The target is a head-tail adaptor protein from Rhizobiaceae.

Target sequence: MRAGTLNRVIAVERLTTMLNENRTPVSAWTNIATLRAEVLQHAVDEAEADNGERDTDSITFRTRFFTGLTTADRIRFMDRLYNVKGFTEIGIRFGLEIRAVAA

Starting nanobody, numbered sequentially along its chain: EVQLVESGGGLVQPGGSLTLSCAASGFISSIDEYAWYRQAPGKKRELVAYIFYNGLTDYMDSVKGRFTISRDNAKNSVYLQMNSLRAEDTAVYYCAKRTPNYGVSSNSLYGYWGQGTLVTVSS

The two are predicted to dock like this:
Amino acid sequence: MRAGTLNRVIAVERLTTMLNENRTPVSAWTNIATLRAEVLQHAVDEAEADNGERDTDSITFRTRFFTGLTTADRIRFMDRLYNVKGFTEIGIRFGLEIRAVAA
Amino acid sequence: EVQLVESGGGLVQPGGSLTLSCAASGFISSIDEYAWYRQAPGKKRELVAYIFYNGLTDYMDSVKGRFTISRDNAKNSVYLQMNSLRAEDTAVYYCAKRTPNYGVSSNSLYGYWGQGTLVTVSS
Repeated sequence: MRAGTLNRVIAVERLTTMLNENRTPVSAWTNIATLRAEVLQHAVDEAEADNGERDTDSITFRTRFFTGLTTADRIRFMDRLYNVKGFTEIGIRFGLEIRAVAA
Repeated sequence: EVQLVESGGGLVQPGGSLTLSCAASGFISSIDEYAWYRQAPGKKRELVAYIFYNGLTDYMDSVKGRFTISRDNAKNSVYLQMNSLRAEDTAVYYCAKRTPNYGVSSNSLYGYWGQGTLVTVSS
């Protein structure tokens, strides 16, 4: 993996249920990794023109290899949130390609 | 209650430098994350720089290599060093803070903002 092309930073977040001081369940997005990434693709697709326009914002990241990512996780990138849709190992544990869509 | 106070803005010539400071007070955590945003007249507020709890940083493309975000947890302060300033950097700069695990099911990234400090780059 060429670390020099990993010029962005992402946070991987997982929805975690915990108890507050009153033993009431609360859910929170917990940071499980913060790592350098490369943006391989960033596409915004129009679904409608005009008012009420709906866009699909999809993004693909490349990171170092790491384990534990799931499609229930989300990515925080430069003040934007993306739901993980899939991921693919690059080489033999050299890297990870993560596909995500704006939440 | 959390308060963020920016300082260091002013008038500077193109090519000049400024250091913005953001002093945080109130309920502050070592895992807090900070950002600088800016808003030019007639434009939307945009993210300029981000610093994560582990010290990693990221920047918008137009400022990368010229601006540096940093933090001093002992002073609860965040800084933006701005070098090689250009006319397009003229804006009100805002400090923002995020505490991880803030707000159940919240899609909001930030709970706290400062009042802003004006930077004018003009010859």

All structures and binding effects here are computed rather than measured.

## Mutant 1

After Asp58→Val in the binder's CDR2 loop, predicted affinity is far lower. Asp58 forms a salt bridge with target Arg8, hydrogen-bonds to the backbone of target Val9, and packs against both and target Met78. Valine can make neither polar bond, which may explain why no reliable binding pose emerges.

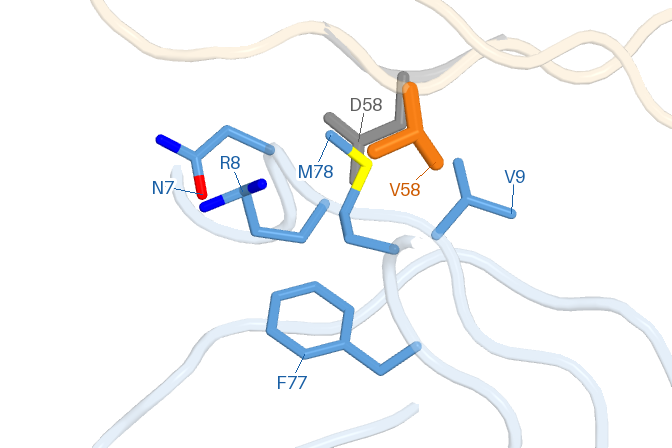
Asp58→Val overlaid on the earlier pose, with the old side chain gray, the new one orange, and target residues including Arg8, Val9 and Met78 blue. Only one of the repeated predictions is pictured each time, with dashes for its possible hydrogen bonds; the text goes by what most predictions agree on, which may be fewer bonds.

## Mutant 2

With Phe52→Leu in CDR2 and Leu109→Asp in CDR3, binding is expected to weaken sharply. Phe52 originally covers target Val9, Ala11 and Thr34, while Leu109 lies against target Arg76, Asp79 and Leu81. The mutant cannot be placed with confidence. Either losing the ring or bringing a negative charge near target Asp79 could be responsible.

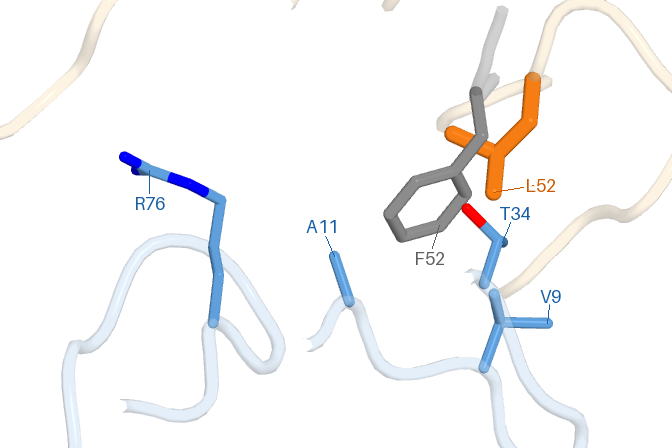
Phe52→Leu beside target Val9, Ala11 and Thr34.

## Mutant 3

The CDR3 mutant Ser105→Gly is predicted to bind better than the starting design and becomes the best design so far. Serine only grazes target Ser27, and glycine makes no lasting contact, so contacts do not explain the gain. Glycine's backbone freedom may help the loop settle.

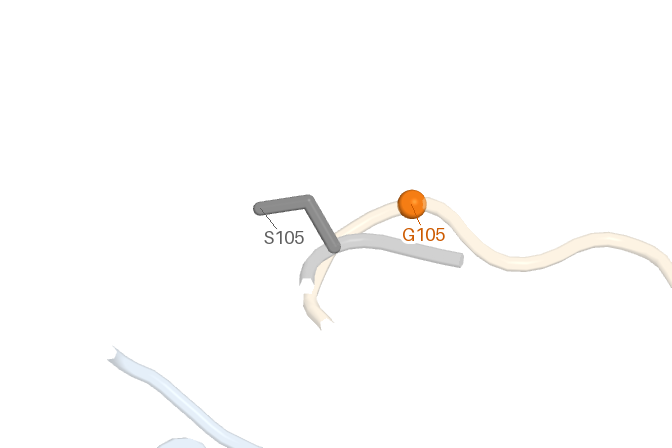
Ser105→Gly, with no target residue close enough to draw.

## Mutant 4

Asn101→Gly in CDR3 is a predicted setback. Asparagine brushes target residues Ala28 through Asn31, whereas glycine forms a backbone hydrogen bond with target Trp29. However, binder Arg98 now sits near target Arg74, and their repulsion may outweigh that bond.

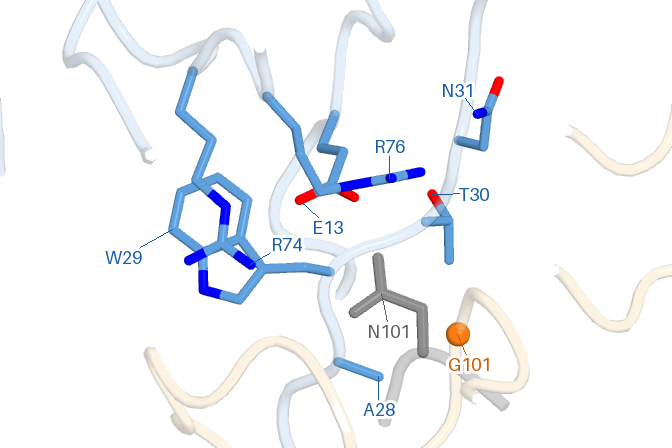
Asn101→Gly near target Trp29, Asn31 and Arg74.

## Mutant 5

After Phe52→Asn, the nanobody is expected to bind much more loosely. The ring resting on target Val9 and Thr34 gives way to a small polar amide, and no convincing pose remains. This patch appears to need a large nonpolar partner.

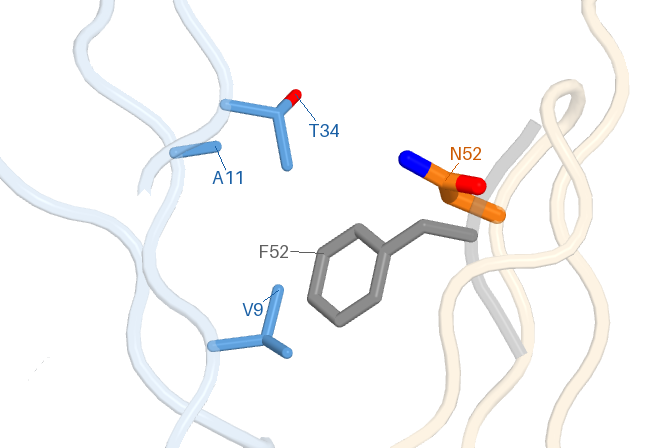
Phe52→Asn beside target Val9, Ala11 and Thr34.

## Mutant 6

Against the best design so far, Leu56→Lys in CDR2 is computed to be far worse. Leucine nestles against target Val9, Thr34, Leu35 and Arg36, while the lysine mutant finds no dependable pose. Partly burying a positive charge, especially near an arginine, is probably costly.

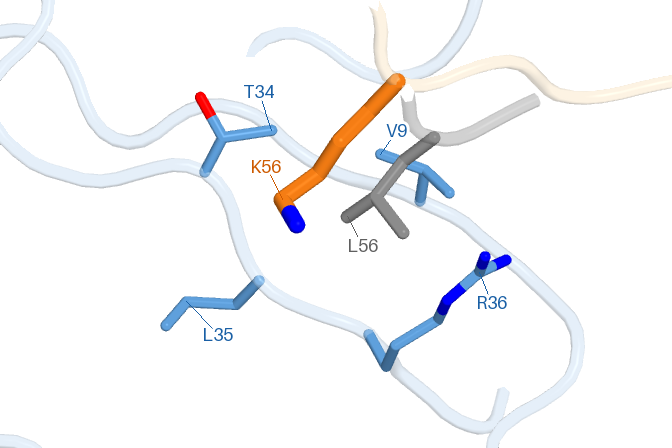
Leu56→Lys among target Val9, Thr34, Leu35 and Arg36.

## Mutant 7

After Val104→Leu and Tyr110→Pro in CDR3, predicted affinity is higher, and both mutations are carried forward. Valine scarcely reaches target Leu15 and Ser27, but the longer leucine packs against target Val26, Ser27 and Ala28. Position 110 has no stable contact before or after, though proline may shape the loop. Binder Tyr53 also gains packing against target Thr34, while binder Asn54 and Asn101 gain hydrogen bonds to the target backbone. Neither mutation can be credited alone.

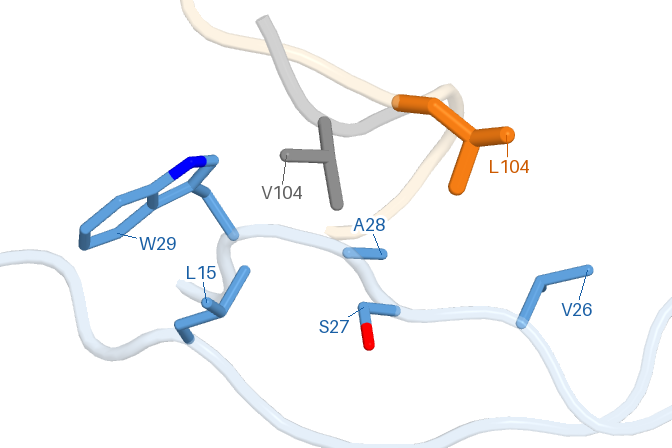
Val104→Leu beside target Val26, Ser27 and Ala28.

## Mutant 8

With Thr57→Tyr in CDR2, binding is expected to weaken. Both residues merely skim target Val9. Binder Tyr50 and Arg98 actually gain interactions with target Asp79, so the contacts leave this loss unexplained.

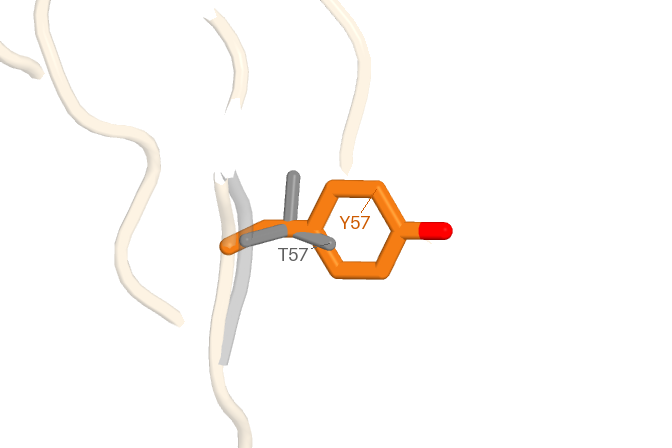
Thr57→Tyr, with no target residue near enough to show.

## Mutant 9

The mutant combining Thr57→Tyr with Arg98→Glu in CDR3 is predicted to be a far worse binder. Arg98 packs against target Arg76 despite their like charges. Glutamate might seem a natural partner, yet the mutant has no reliable pose. Arginine's long side chain may matter, although Thr57→Tyr is already unfavorable alone.

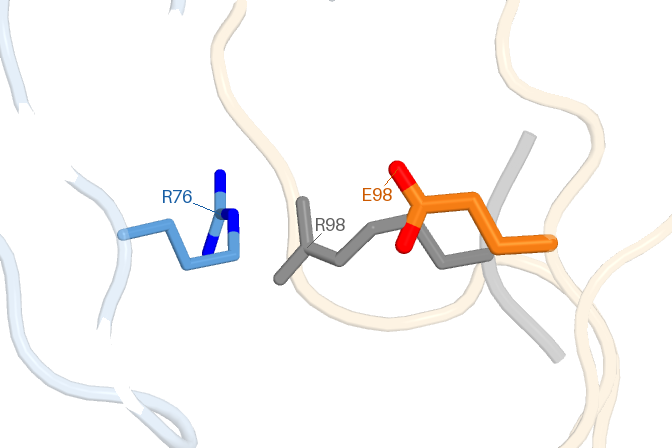
Arg98→Glu beside target Arg76.

## Mutant 10

Leu56→Phe with Ser106→Gly in CDR3 is predicted to be roughly neutral, and the pair is not kept. Phenylalanine preserves leucine's packing against target Val9, Thr34, Leu35 and Arg36, suggesting room for a ring. Position 106 stays at the fringe of the interface, and binder Asn54 loses its hydrogen bond to target Thr34.

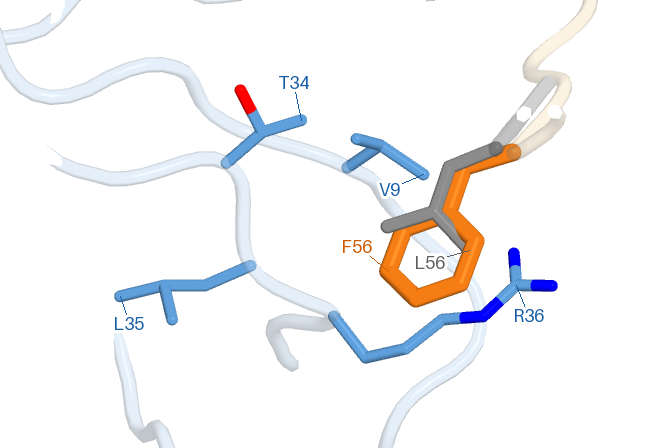
Leu56→Phe among target Val9, Thr34, Leu35 and Arg36.

## Mutant 11

After Ser106→Arg and Leu109→Phe, the nanobody is expected to bind more loosely. Position 109 still rests on target Asp79, but position 106 loses its light contacts with target Trp29, Arg74 and Leu81, perhaps through charge repulsion. Binder Tyr53 and Leu104 also lose packing against target Thr34 and Val26, respectively.

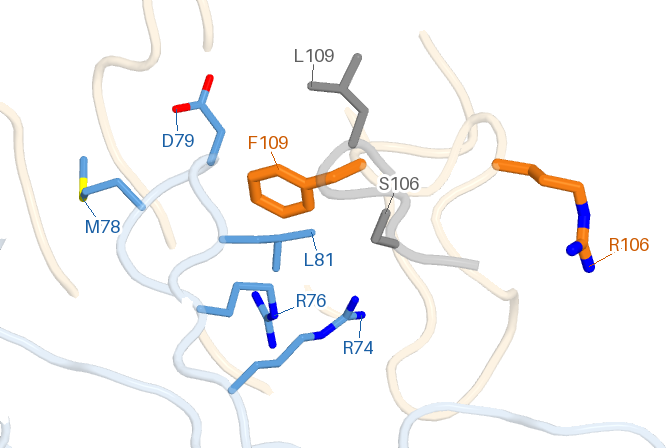
Ser106→Arg and Leu109→Phe near target Arg74, Asp79 and Leu81.

## Mutant 12

Compared with the best design so far, Phe52→Asn with Tyr59→Leu in CDR2 is modelled as far worse. Phe52 normally covers target Val9 and Thr34, and Tyr59 hydrogen-bonds through its backbone to target Arg8. No credible pose survives, but Phe52→Asn does that alone, so this says little about position 59.

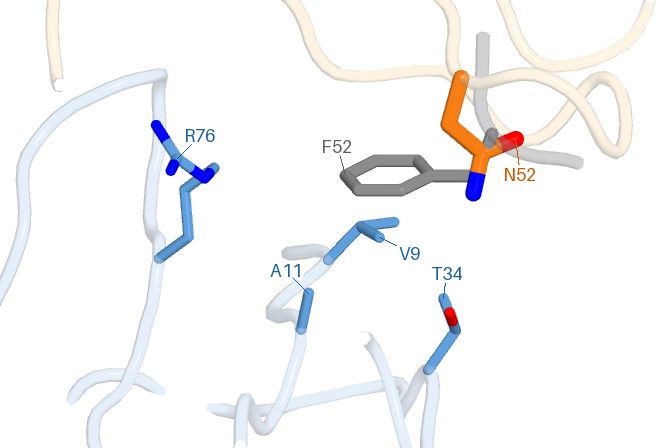
Phe52→Asn near target Val9, Thr34 and Arg76.

## Mutant 13

After Tyr53→Phe and Leu56→Ile in CDR2, predicted affinity is far lower. Position 53 still touches target Asn31 but loses its hydrogen bond there and its packing against target Thr34. Isoleucine, which branches closer to the backbone, no longer reaches target Leu35 and Arg36. Binder Asn54 and Asn101 lose contacts too. Shape seems to matter here even when the chemistry changes little.

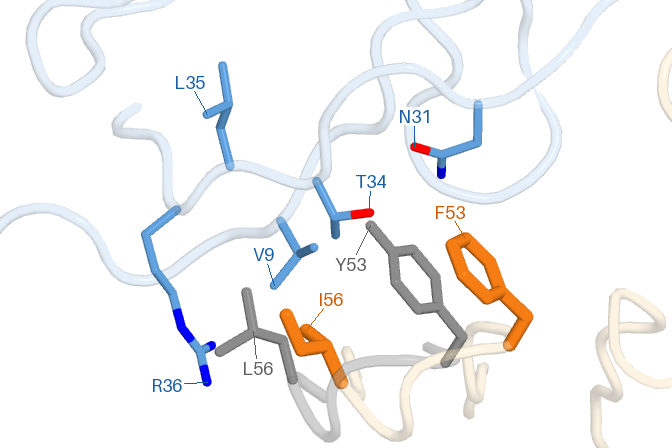
Tyr53→Phe and Leu56→Ile near target Asn31, Thr34, Leu35 and Arg36.

## Mutant 14

With Thr57→Tyr and the CDR3 mutation Pro100→Tyr, binding is expected to weaken greatly. Tyr100 packs against target Thr30 and Asn31, where proline only grazes the latter, and binder Tyr50 gains contacts. However, binder Tyr53 and Asn54 lose packing against target Thr34, as does binder Asn101 against target Thr30. The new contacts may displace more useful ones, and Thr57→Tyr probably contributes to the loss.

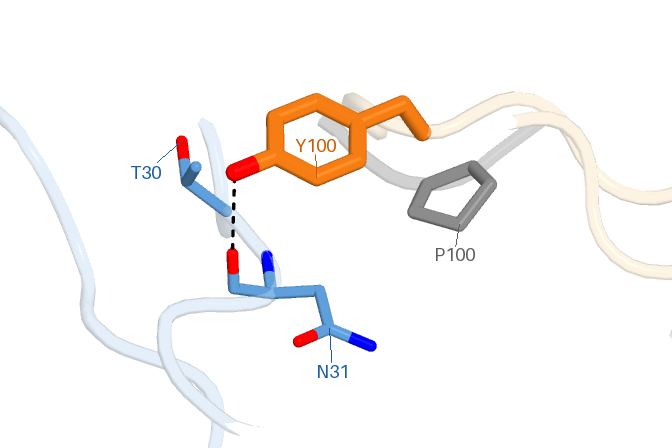
Pro100→Tyr beside target Thr30 and Asn31.

## Mutant 15

The mutant with Tyr53→Leu and Ser106→Leu is predicted to bind about as well as the best design so far, and is not kept. Leu53 trades a hydrogen bond to target Asn31 for packing and leaves target Thr34, while Leu106 just brushes target Leu81. New hydrogen bonds from binder Gly103 and Ser108 to the target backbone may compensate.

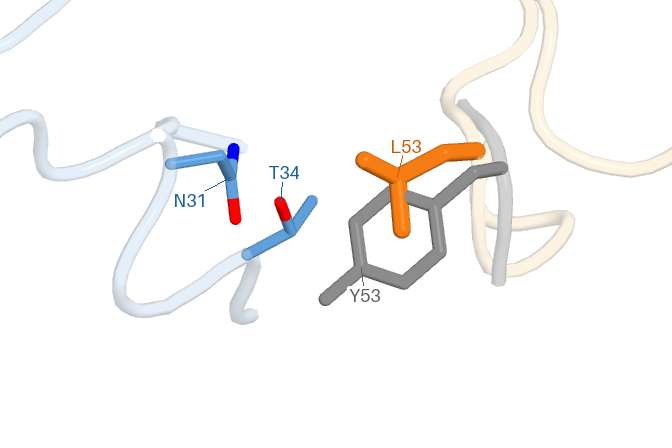
Tyr53→Leu beside target Asn31 and Thr34.

## Mutant 16

Asp58→Leu with Ser108→Phe in CDR3 is a large predicted setback. Leucine cannot reproduce aspartate's polar bonds to target Arg8 and Val9, and phenylalanine may crowd the spot where serine meets target Leu81. The pose becomes uncertain, as with Asp58→Val, suggesting that losing the aspartate could be enough.

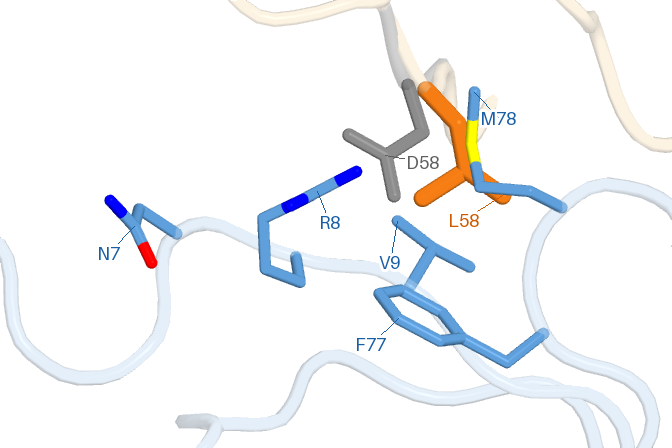
Asp58→Leu overlaid on the earlier pose, near target Arg8, Val9 and Met78.

## Mutant 17

After Ser108→Thr, the nanobody is expected to bind much as before, so serine stays. Threonine, larger by a methyl group, keeps the packing against target Leu81 and also reaches target Asp79, without evident benefit.

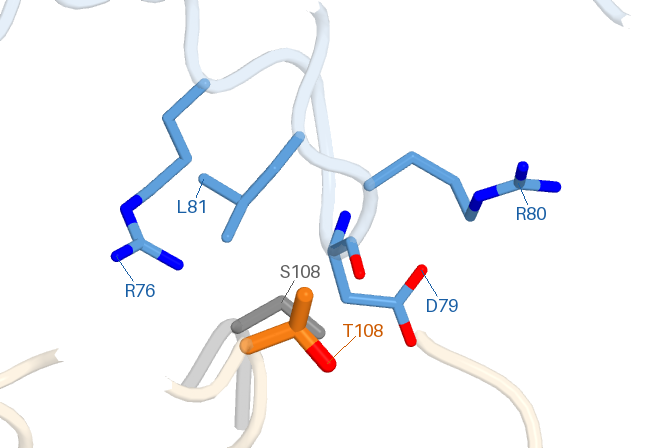
Ser108→Thr near target Asp79 and Leu81.

## Mutant 18

Against the best design so far, Tyr102→Ser with Gly103→Pro in CDR3 is computed to be better, and both mutations are kept. Tyr102 has no lasting contact, whereas serine lightly touches target Ala28. Proline turns glycine's glancing contact with that alanine into packing. Binder Gly105 and Ser106 gain hydrogen bonds to target Arg76 and Trp29, respectively, although binder Leu104 leaves target Val26. Together, the mutations may hold the loop in a better-fitting shape.

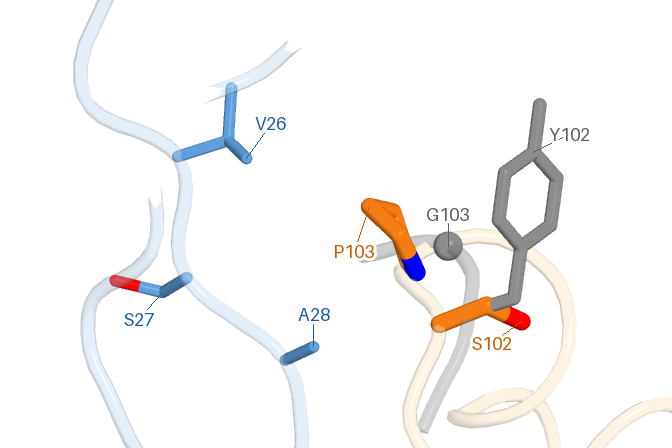
Tyr102→Ser and Gly103→Pro near target Val26, Ser27 and Ala28.

## Mutant 19

After Phe52→Gln and Ser106→Thr, predicted affinity is far lower. A polar amide again replaces the ring over target Val9 and Thr34, and no trustworthy pose results. Threonine's branching could also disturb the hydrogen bonds that Ser106 now makes with target Trp29 and Arg74.

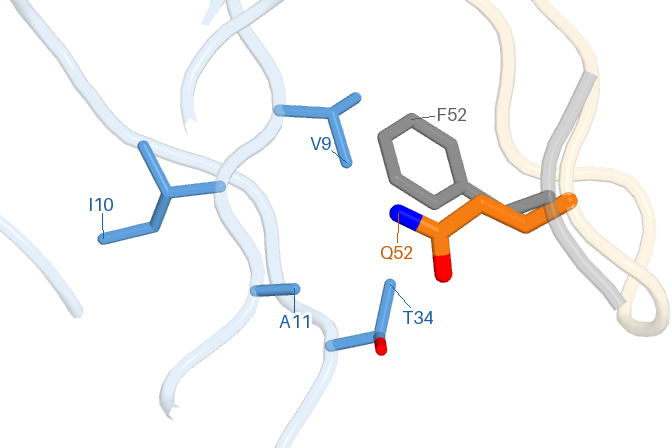
Phe52→Gln overlaid on the earlier pose, near target Val9, Ala11 and Thr34.

## What the predictions favor

The best design overall is mutant 18: EVQLVESGGGLVQPGGSLTLSCAASGFISSIDEYAWYRQAPGKKRELVAYIFYNGLTDYMDSVKGRFTISRDNAKNSVYLQMNSLRAEDTAVYYCAKRTPNSPLGSNSLPGYWGQGTLVTVSS

It carries Tyr102→Ser, Gly103→Pro, Val104→Leu, Ser105→Gly and Tyr110→Pro, all in CDR3. It is predicted to bind far better than the starting design, with a confidently modelled interface.

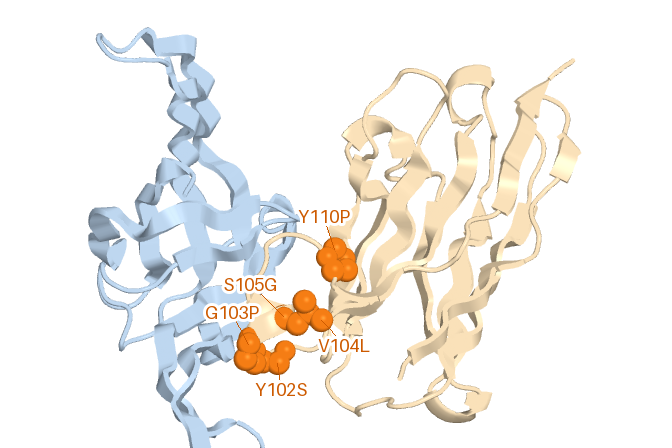
The final complex, with the target pale blue, the binder pale orange and the mutated side chains as orange spheres.

The predictions favor preserving the binder's CDR2 core: an acidic Asp58 to pair with target Arg8, an aromatic Phe52 over target Val9 and Thr34, and a hydrophobic residue at 56, leucine or perhaps phenylalanine, that reaches target Leu35. Around this core, binder framework residues Tyr37 and Leu47 meet target Asp79, while binder Arg98 forms a salt bridge with target Glu13 and packs against target Arg76.

In CDR3, the predictions appear to reward loop shape and a close fit along target Ser27 to Trp29. They favor glycine at 105, Ser102 together with Pro103, and Leu104 together with Pro110.

They disfavor nonpolar replacements at 58, polar amides at 52, lysine at 56, tyrosine at 57 and glycine at 101. Isoleucine at 56, glutamate at 98 and aspartate at 109 also warrant caution, though each appears only alongside another mutation. On this target, extra contacts alone are no guarantee of tighter predicted binding.